# Mutating a minibinder against a ParB/Spo0J HTH domain

The target is a bacterial ParB/Spo0J HTH domain-containing protein.

Target sequence: MANFIRLLELPLEIQEAVASGEIPYTQARTLLALDTPRAQLKLFKKIVRDKLTVRDTEEKVGGKKQTVKVGKDPNLAAREDELRTALGTKVEIKKRANGGQIIIEYYSDEELDGLIERLS

Starting binder: SPARRRLAGFDPGRARRSFERYIGDLEEAARRYRSRRIRRVLELARRVLEKIREEAAVWLVILERLARRGDFRKAAKAMEHVYAMLERRAQ

Predicted complex (target, then binder):
């Protein structure tokens, strides 16, 4: 028998989504493993936007992949390190199924100007 | 992870009585407005209430909250979905 009472712990938006069938109960249950409503809502919106499966959701919540990786994909981390070294700033790579994003943090207009110079 | 987080004050009996009161409100509204949409929600609400067991009573709270917002089309969809879920688990 499923434990439905815990659904009341989720933000109202998620509770309503389960009731209406927008996401399955099993997928919403996975969100209970996240400790904060903000994290739960963030992943919920990603599930709806990107049409994530139950398996995808379990992986994002905290299920480790069956790899030797701890946290990040080692190939991605290596590329982040290369960019950090090349640019001298904090860099994050977000991989997607068909492409990705490189996020570069700068902390001053002078730093930004230097980054533009390097990338041009 | 919390092995179990108690929801202080959740009472299946209160949830059931509140939902029954809501059904009474729907009966009055259906008679007053003669709306097929309201009557559909009423029929589905009755089916959910009849099928629901104590361990699933939390669904009554969620459905009532959603339905009292006045979007009866959305309410009917949710009640139909919950009913189907309860029916599948009762096999």

All structures and outcomes here come from comparing computed models, not from measurements.

## 1. Are the binder mutations R34→M, W59→F, R65→K and A78→L beneficial, detrimental or neutral?

Strongly detrimental, the model predicts. In the baseline, our best design so far, W59 meets target F4, L7, V18 and A19, R65 hydrogen-bonds to target Q15, and A78 touches target A19. R34 has no lasting contact. The variant finds no reliable placement, and no single mutation can be blamed.

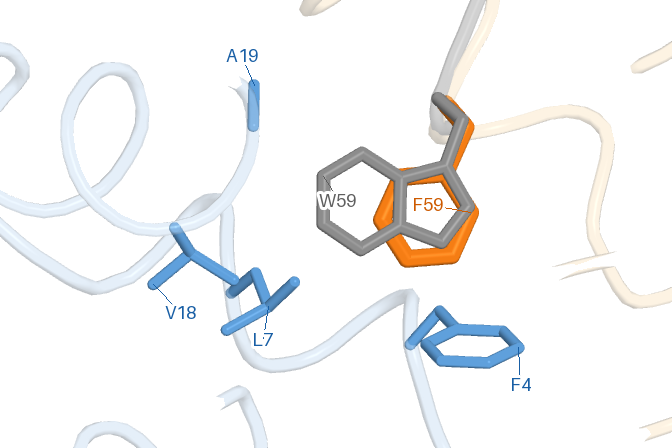
W59→F overlaid on the baseline pose near target F4, L7, V18 and A19, with the old side chain gray, the new orange and the target blue. These views use one predicted model apiece and draw its polar contacts as dashes; some don't hold up in repeat predictions, and the text doesn't count them.

## 2. Would A3→I, K77→L, A78→R and V82→T be a gain or a loss?

A large predicted loss, with no dependable pose. Binder A3 and K77 only graze the target, but A78 and V82 rest on target A19, where bulk or polarity may be unwelcome.

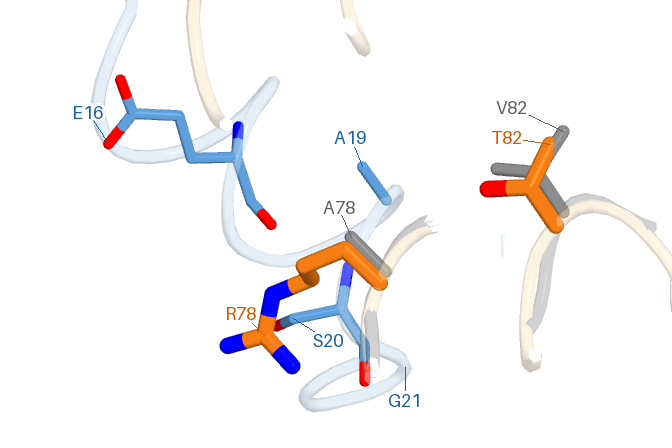
A78→R and V82→T overlaid on the baseline pose near target E16, A19, S20 and G21.

## 3. Is the binder worse after W59→M?

Yes, it is predicted to bind worse, and its placement becomes uncertain. Flexible methionine may be a poor substitute for a flat ring against the target's hydrophobic F4, L7, V18 and A19.

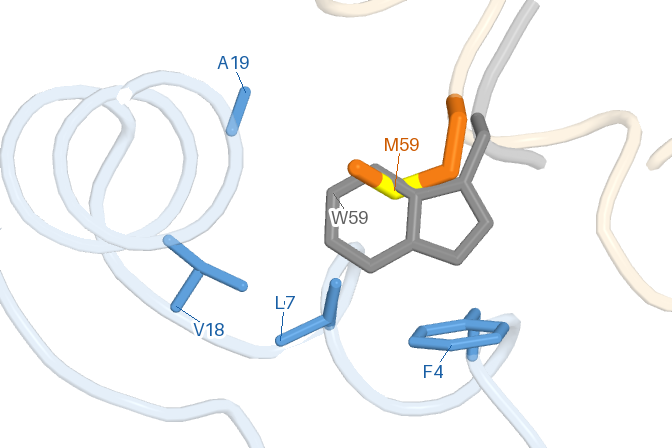
W59→M beside target F4, L7, V18 and A19.

## 4. What is the expected effect of V82→A?

It is expected to diminish binding. The binder's valine leans on target A19, and the variant has no settled pose. Removing two methyl groups may loosen the packing here.

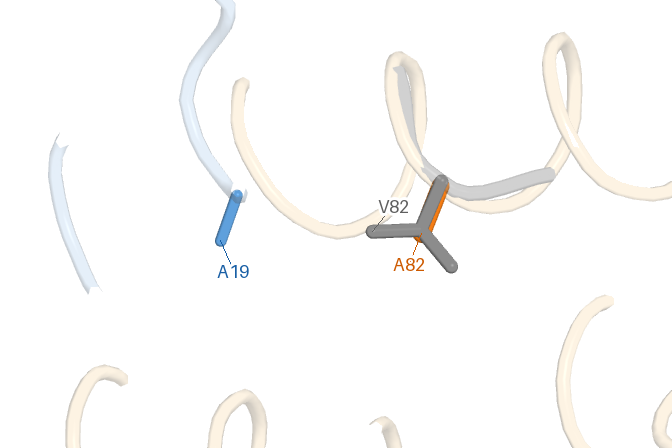
V82→A overlaid on the baseline pose near target A19.

## 5. How does R5→Q alter recognition of the target?

Predicted recognition is essentially unchanged. Neither side chain at this spot in binder helix 1 keeps contact with the target, and the baseline stays.

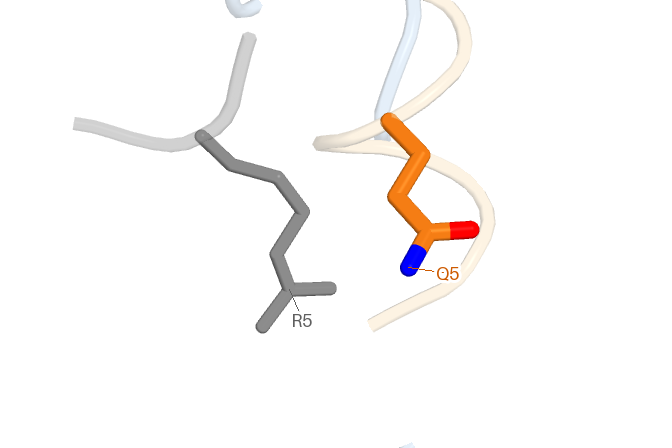
R5→Q with the old binder overlaid on the new pose and no target residue nearby.

## 6. Does R65→K help or harm?

It harms predicted binding, leaving the pose uncertain. Binder R65 lies against target L12 and hydrogen-bonds to Q15. Lysine keeps the charge, so arginine's reach and branched, hydrogen-bonding tip probably matter.

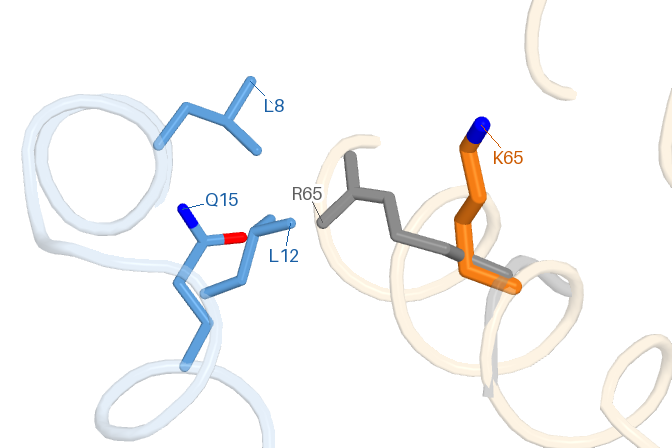
R65→K overlaid on the baseline pose near target L8, L12 and Q15.

## 7. Is W59→F alone beneficial, detrimental or neutral?

Strongly beneficial in the model, and this becomes the baseline. Phenylalanine keeps tryptophan's contacts with target F4, L7, V18 and A19. Meanwhile binder I62 reaches target E16, and binder A78 reaches target S20. The smaller ring may let both binder helices settle closer, a benefit hidden among the first variant's other mutations.

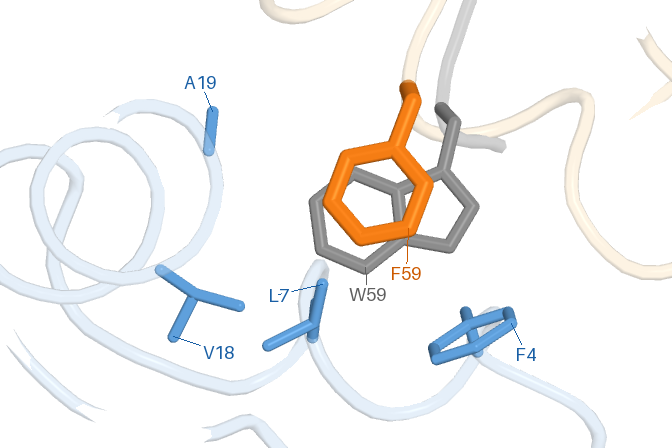
W59→F beside target F4, L7, V18 and A19.

## 8. Would R65→Y be a gain or a loss?

A large predicted loss. The binder adopts a different pose, with tyrosine on target M1 and I5 instead of L12 and Q15. Arginine's hydrogen bond, now gone, may help position helix 4.

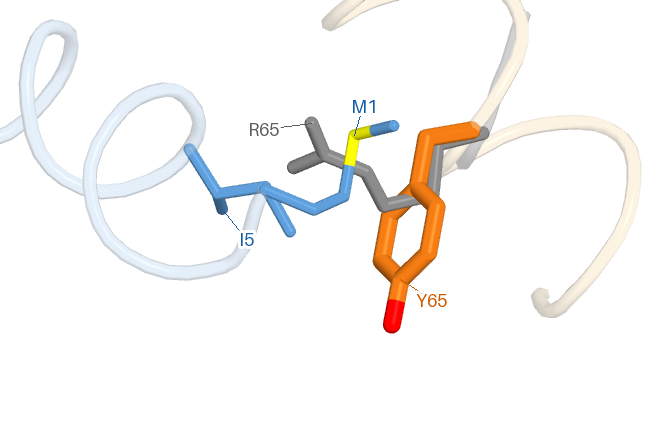
R65→Y near target M1 and I5, with the old binder overlaid on the new pose.

## 9. Is the binder worse after A56→L and H81→N?

Yes, it is predicted to bind much worse. Binder L56 still touches target F4. Binder N81 hydrogen-bonds to the target's A19 backbone and keeps S20, but loses histidine's contact with G21. The pose shifts, and binder I62 leaves target E16.

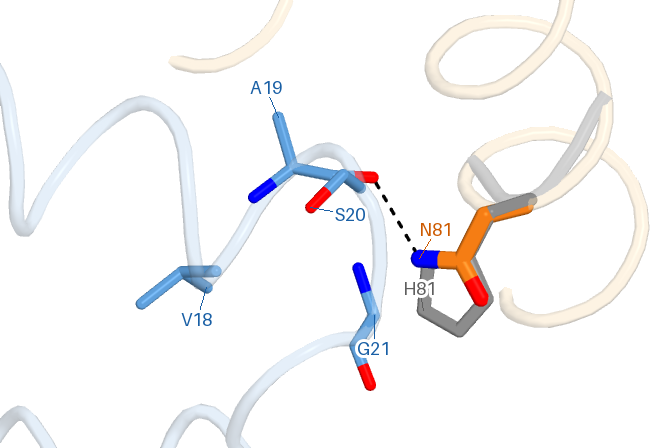
H81→N near target V18, A19, S20 and G21, with the old binder overlaid on the new pose.

## 10. What should we expect from R69→P?

Sharply diminished binding is expected. Binder R69's salt bridge to target E16 disappears and the pose changes. Proline has no charge and can also disrupt a helix, so either effect could contribute.

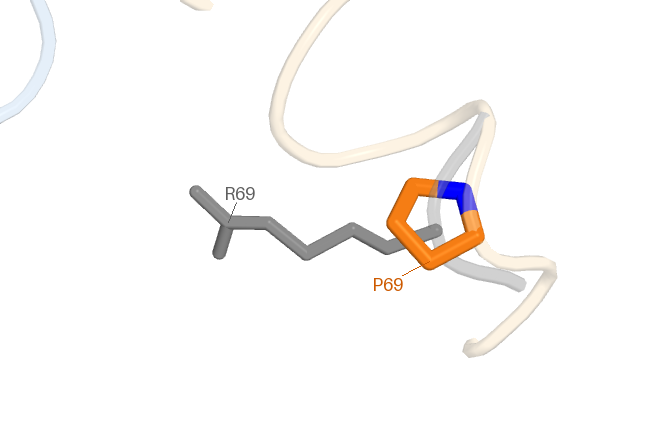
R69→P with the old binder overlaid on the new pose and no target residue nearby.

## 11. How do L7→H, I52→M, A56→L and H81→N alter recognition?

Predicted recognition improves, and all four enter the baseline. Binder position 7 trades packing on target I5 for a hydrogen bond to E9. Binder N81 now bonds to the backbone of both target V18 and A19. Binder L56 stays on target F4, binder R89 leaves it, and M52, like the isoleucine before it, has no lasting contact.

A56→L and H81→N fared badly as a pair, so their value apparently depends on L7→H, I52→M or both.

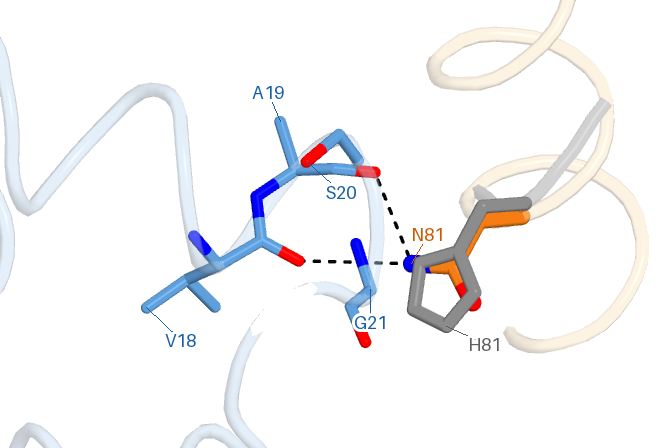
H81→N beside target V18, A19, S20 and G21.

## 12. Do F59→L and N81→Q help or harm?

They harm predicted binding severely, and no trustworthy pose emerges. The binder loses its ring against target F4, while glutamine may be too long for asparagine's bonds to the target backbone. Either could be responsible.

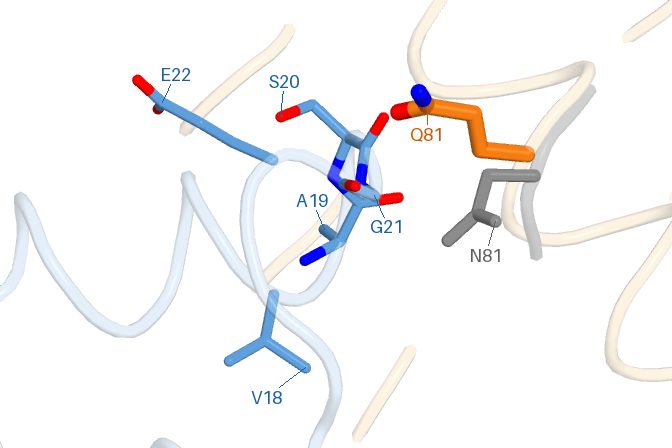
N81→Q overlaid on the baseline pose near target V18, A19, S20, G21 and E22.

## 13. Is L56→F beneficial, detrimental or neutral?

Neutral, by prediction, so leucine stays. Both binder side chains sit against target F4, and a ring here seems to add nothing.

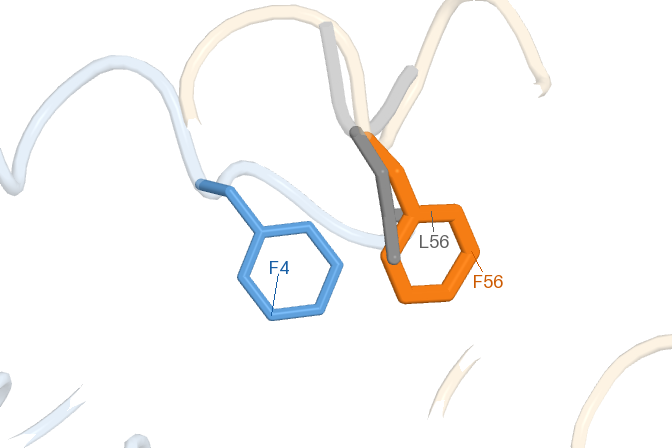
L56→F beside target F4.

## 14. Would L66→I and K77→R be a gain or a loss?

A predicted gain, and both join the baseline. Binder position 66 still touches target E16, and 77 still just brushes target S20. Binder R65 even loses a salt bridge it had formed with target E16, so the contacts do not explain the improvement.

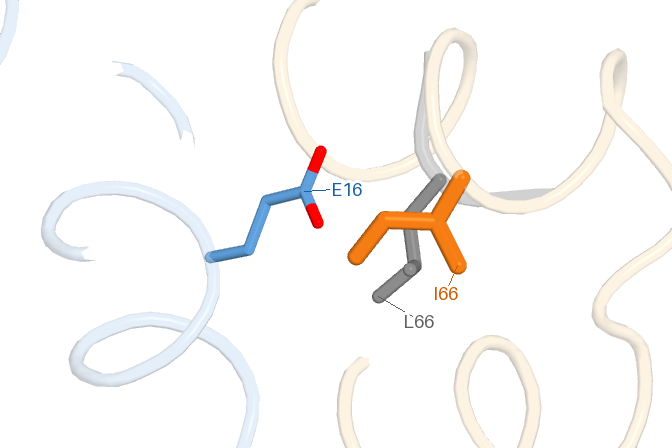
L66→I beside target E16.

## 15. Is the binder worse after E55→A, I62→F, A78→L and N81→L?

Yes, far worse in the prediction, with no reliable placement. Binder E55 hardly meets the target, but larger residues at 62 and 78 could crowd target Q15, E16 and A19. Leucine also lacks the amide that binder N81 offers the target backbone.

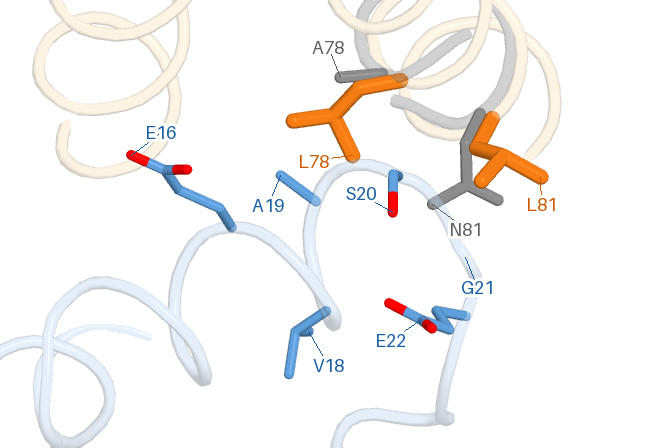
N81→L and A78→L overlaid on the baseline pose near target E16, V18, A19, S20, G21 and E22.

## 16. What is the expected effect of H7→L and A78→L?

They are expected to diminish binding greatly. Both binder positions keep their target partners: I5, L8 and E9 for 7, and A19 and S20 for 78. However, binder I62 loses target E16, and binder N81 loses target G21 and its bond to V18. Leucine at 78 may prop the surfaces apart, though it is never tested alone.

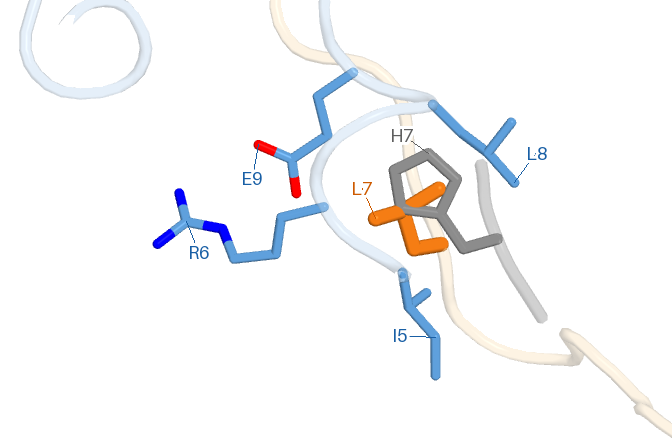
H7→L beside target I5, R6, L8 and E9.

## 17. How do R65→H and N81→M alter recognition?

Predicted recognition worsens sharply, and the pose is unresolved. The binder's shorter histidine may not reach target Q15, and methionine cannot reproduce the amide's bonds to the backbone of target V18 and A19.

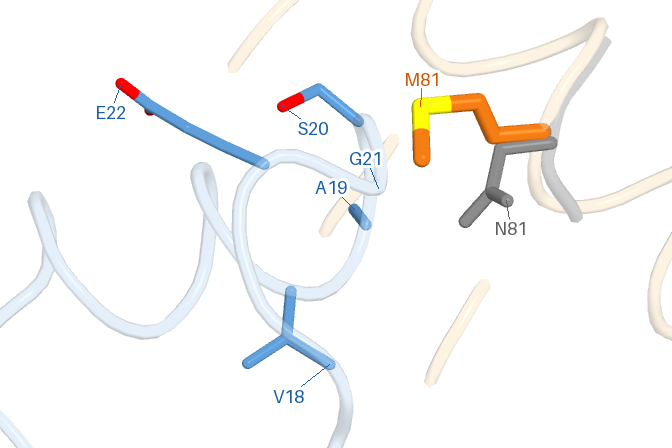
N81→M overlaid on the baseline pose near target V18, A19, S20, G21 and E22.

## 18. Do R4→A and N81→K help or harm?

They do substantial harm to predicted binding. Binder position 4 has no lasting contact either way, making 81 the likelier cause. Lysine touches target S20 and G21 but loses the backbone bonds. As the pose shifts, binder V82 gains target A19 and binder I62 loses target E16.

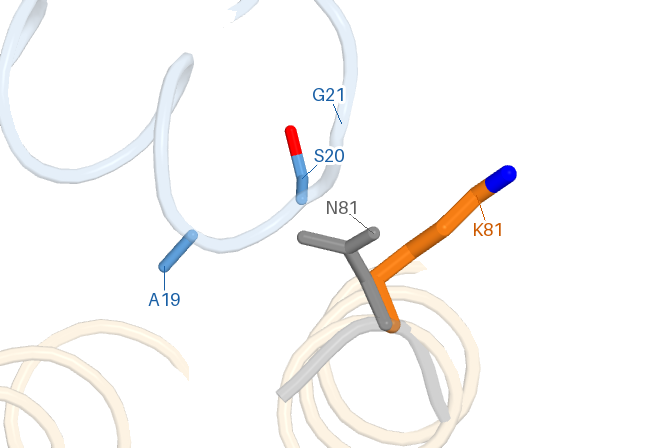
N81→K near target A19, S20 and G21, with the old binder overlaid on the new pose.

## The final design

The best design is variant 14, carrying L7→H, I52→M, A56→L, W59→F, L66→I, K77→R and H81→N. It is predicted to bind far better than the start, with a confidently modelled interface.

Final binder: SPARRRHAGFDPGRARRSFERYIGDLEEAARRYRSRRIRRVLELARRVLEKMREELAVFLVILERIARRGDFRKAARAMENVYAMLERRAQ

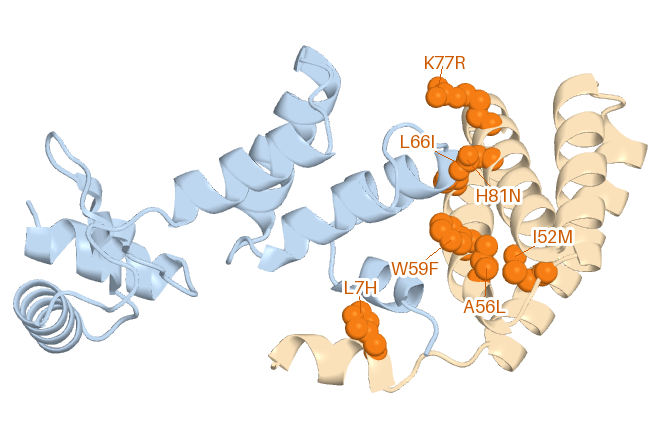
The final complex, with the target pale blue, the binder pale orange and mutated side chains as orange spheres.

## What this target wants

The predictions favor a compact aromatic ring at binder position 59, facing target F4, L7, V18 and A19. Phenylalanine beats tryptophan, while methionine falls short of it. Binder L56, V58 and M85 add hydrophobic packing around target F4, and binder H7 and F10 cover target I5 and L8.

On the polar side, they favor arginine at binder 65 for target Q15, and at 69 for target E16. Binder K74 also forms a salt bridge with target E16, and binder I62 and I66 pack against it.

Near target V18 to G21, the favored binder keeps alanine at 78 and valine at 82. Asparagine at 81 bonds to the target backbone, though it succeeds only alongside other mutations.

The models argue against replacing either arginine or shrinking V82. They also disfavor enlarging A78 or swapping out N81, although that evidence comes only from combined mutations.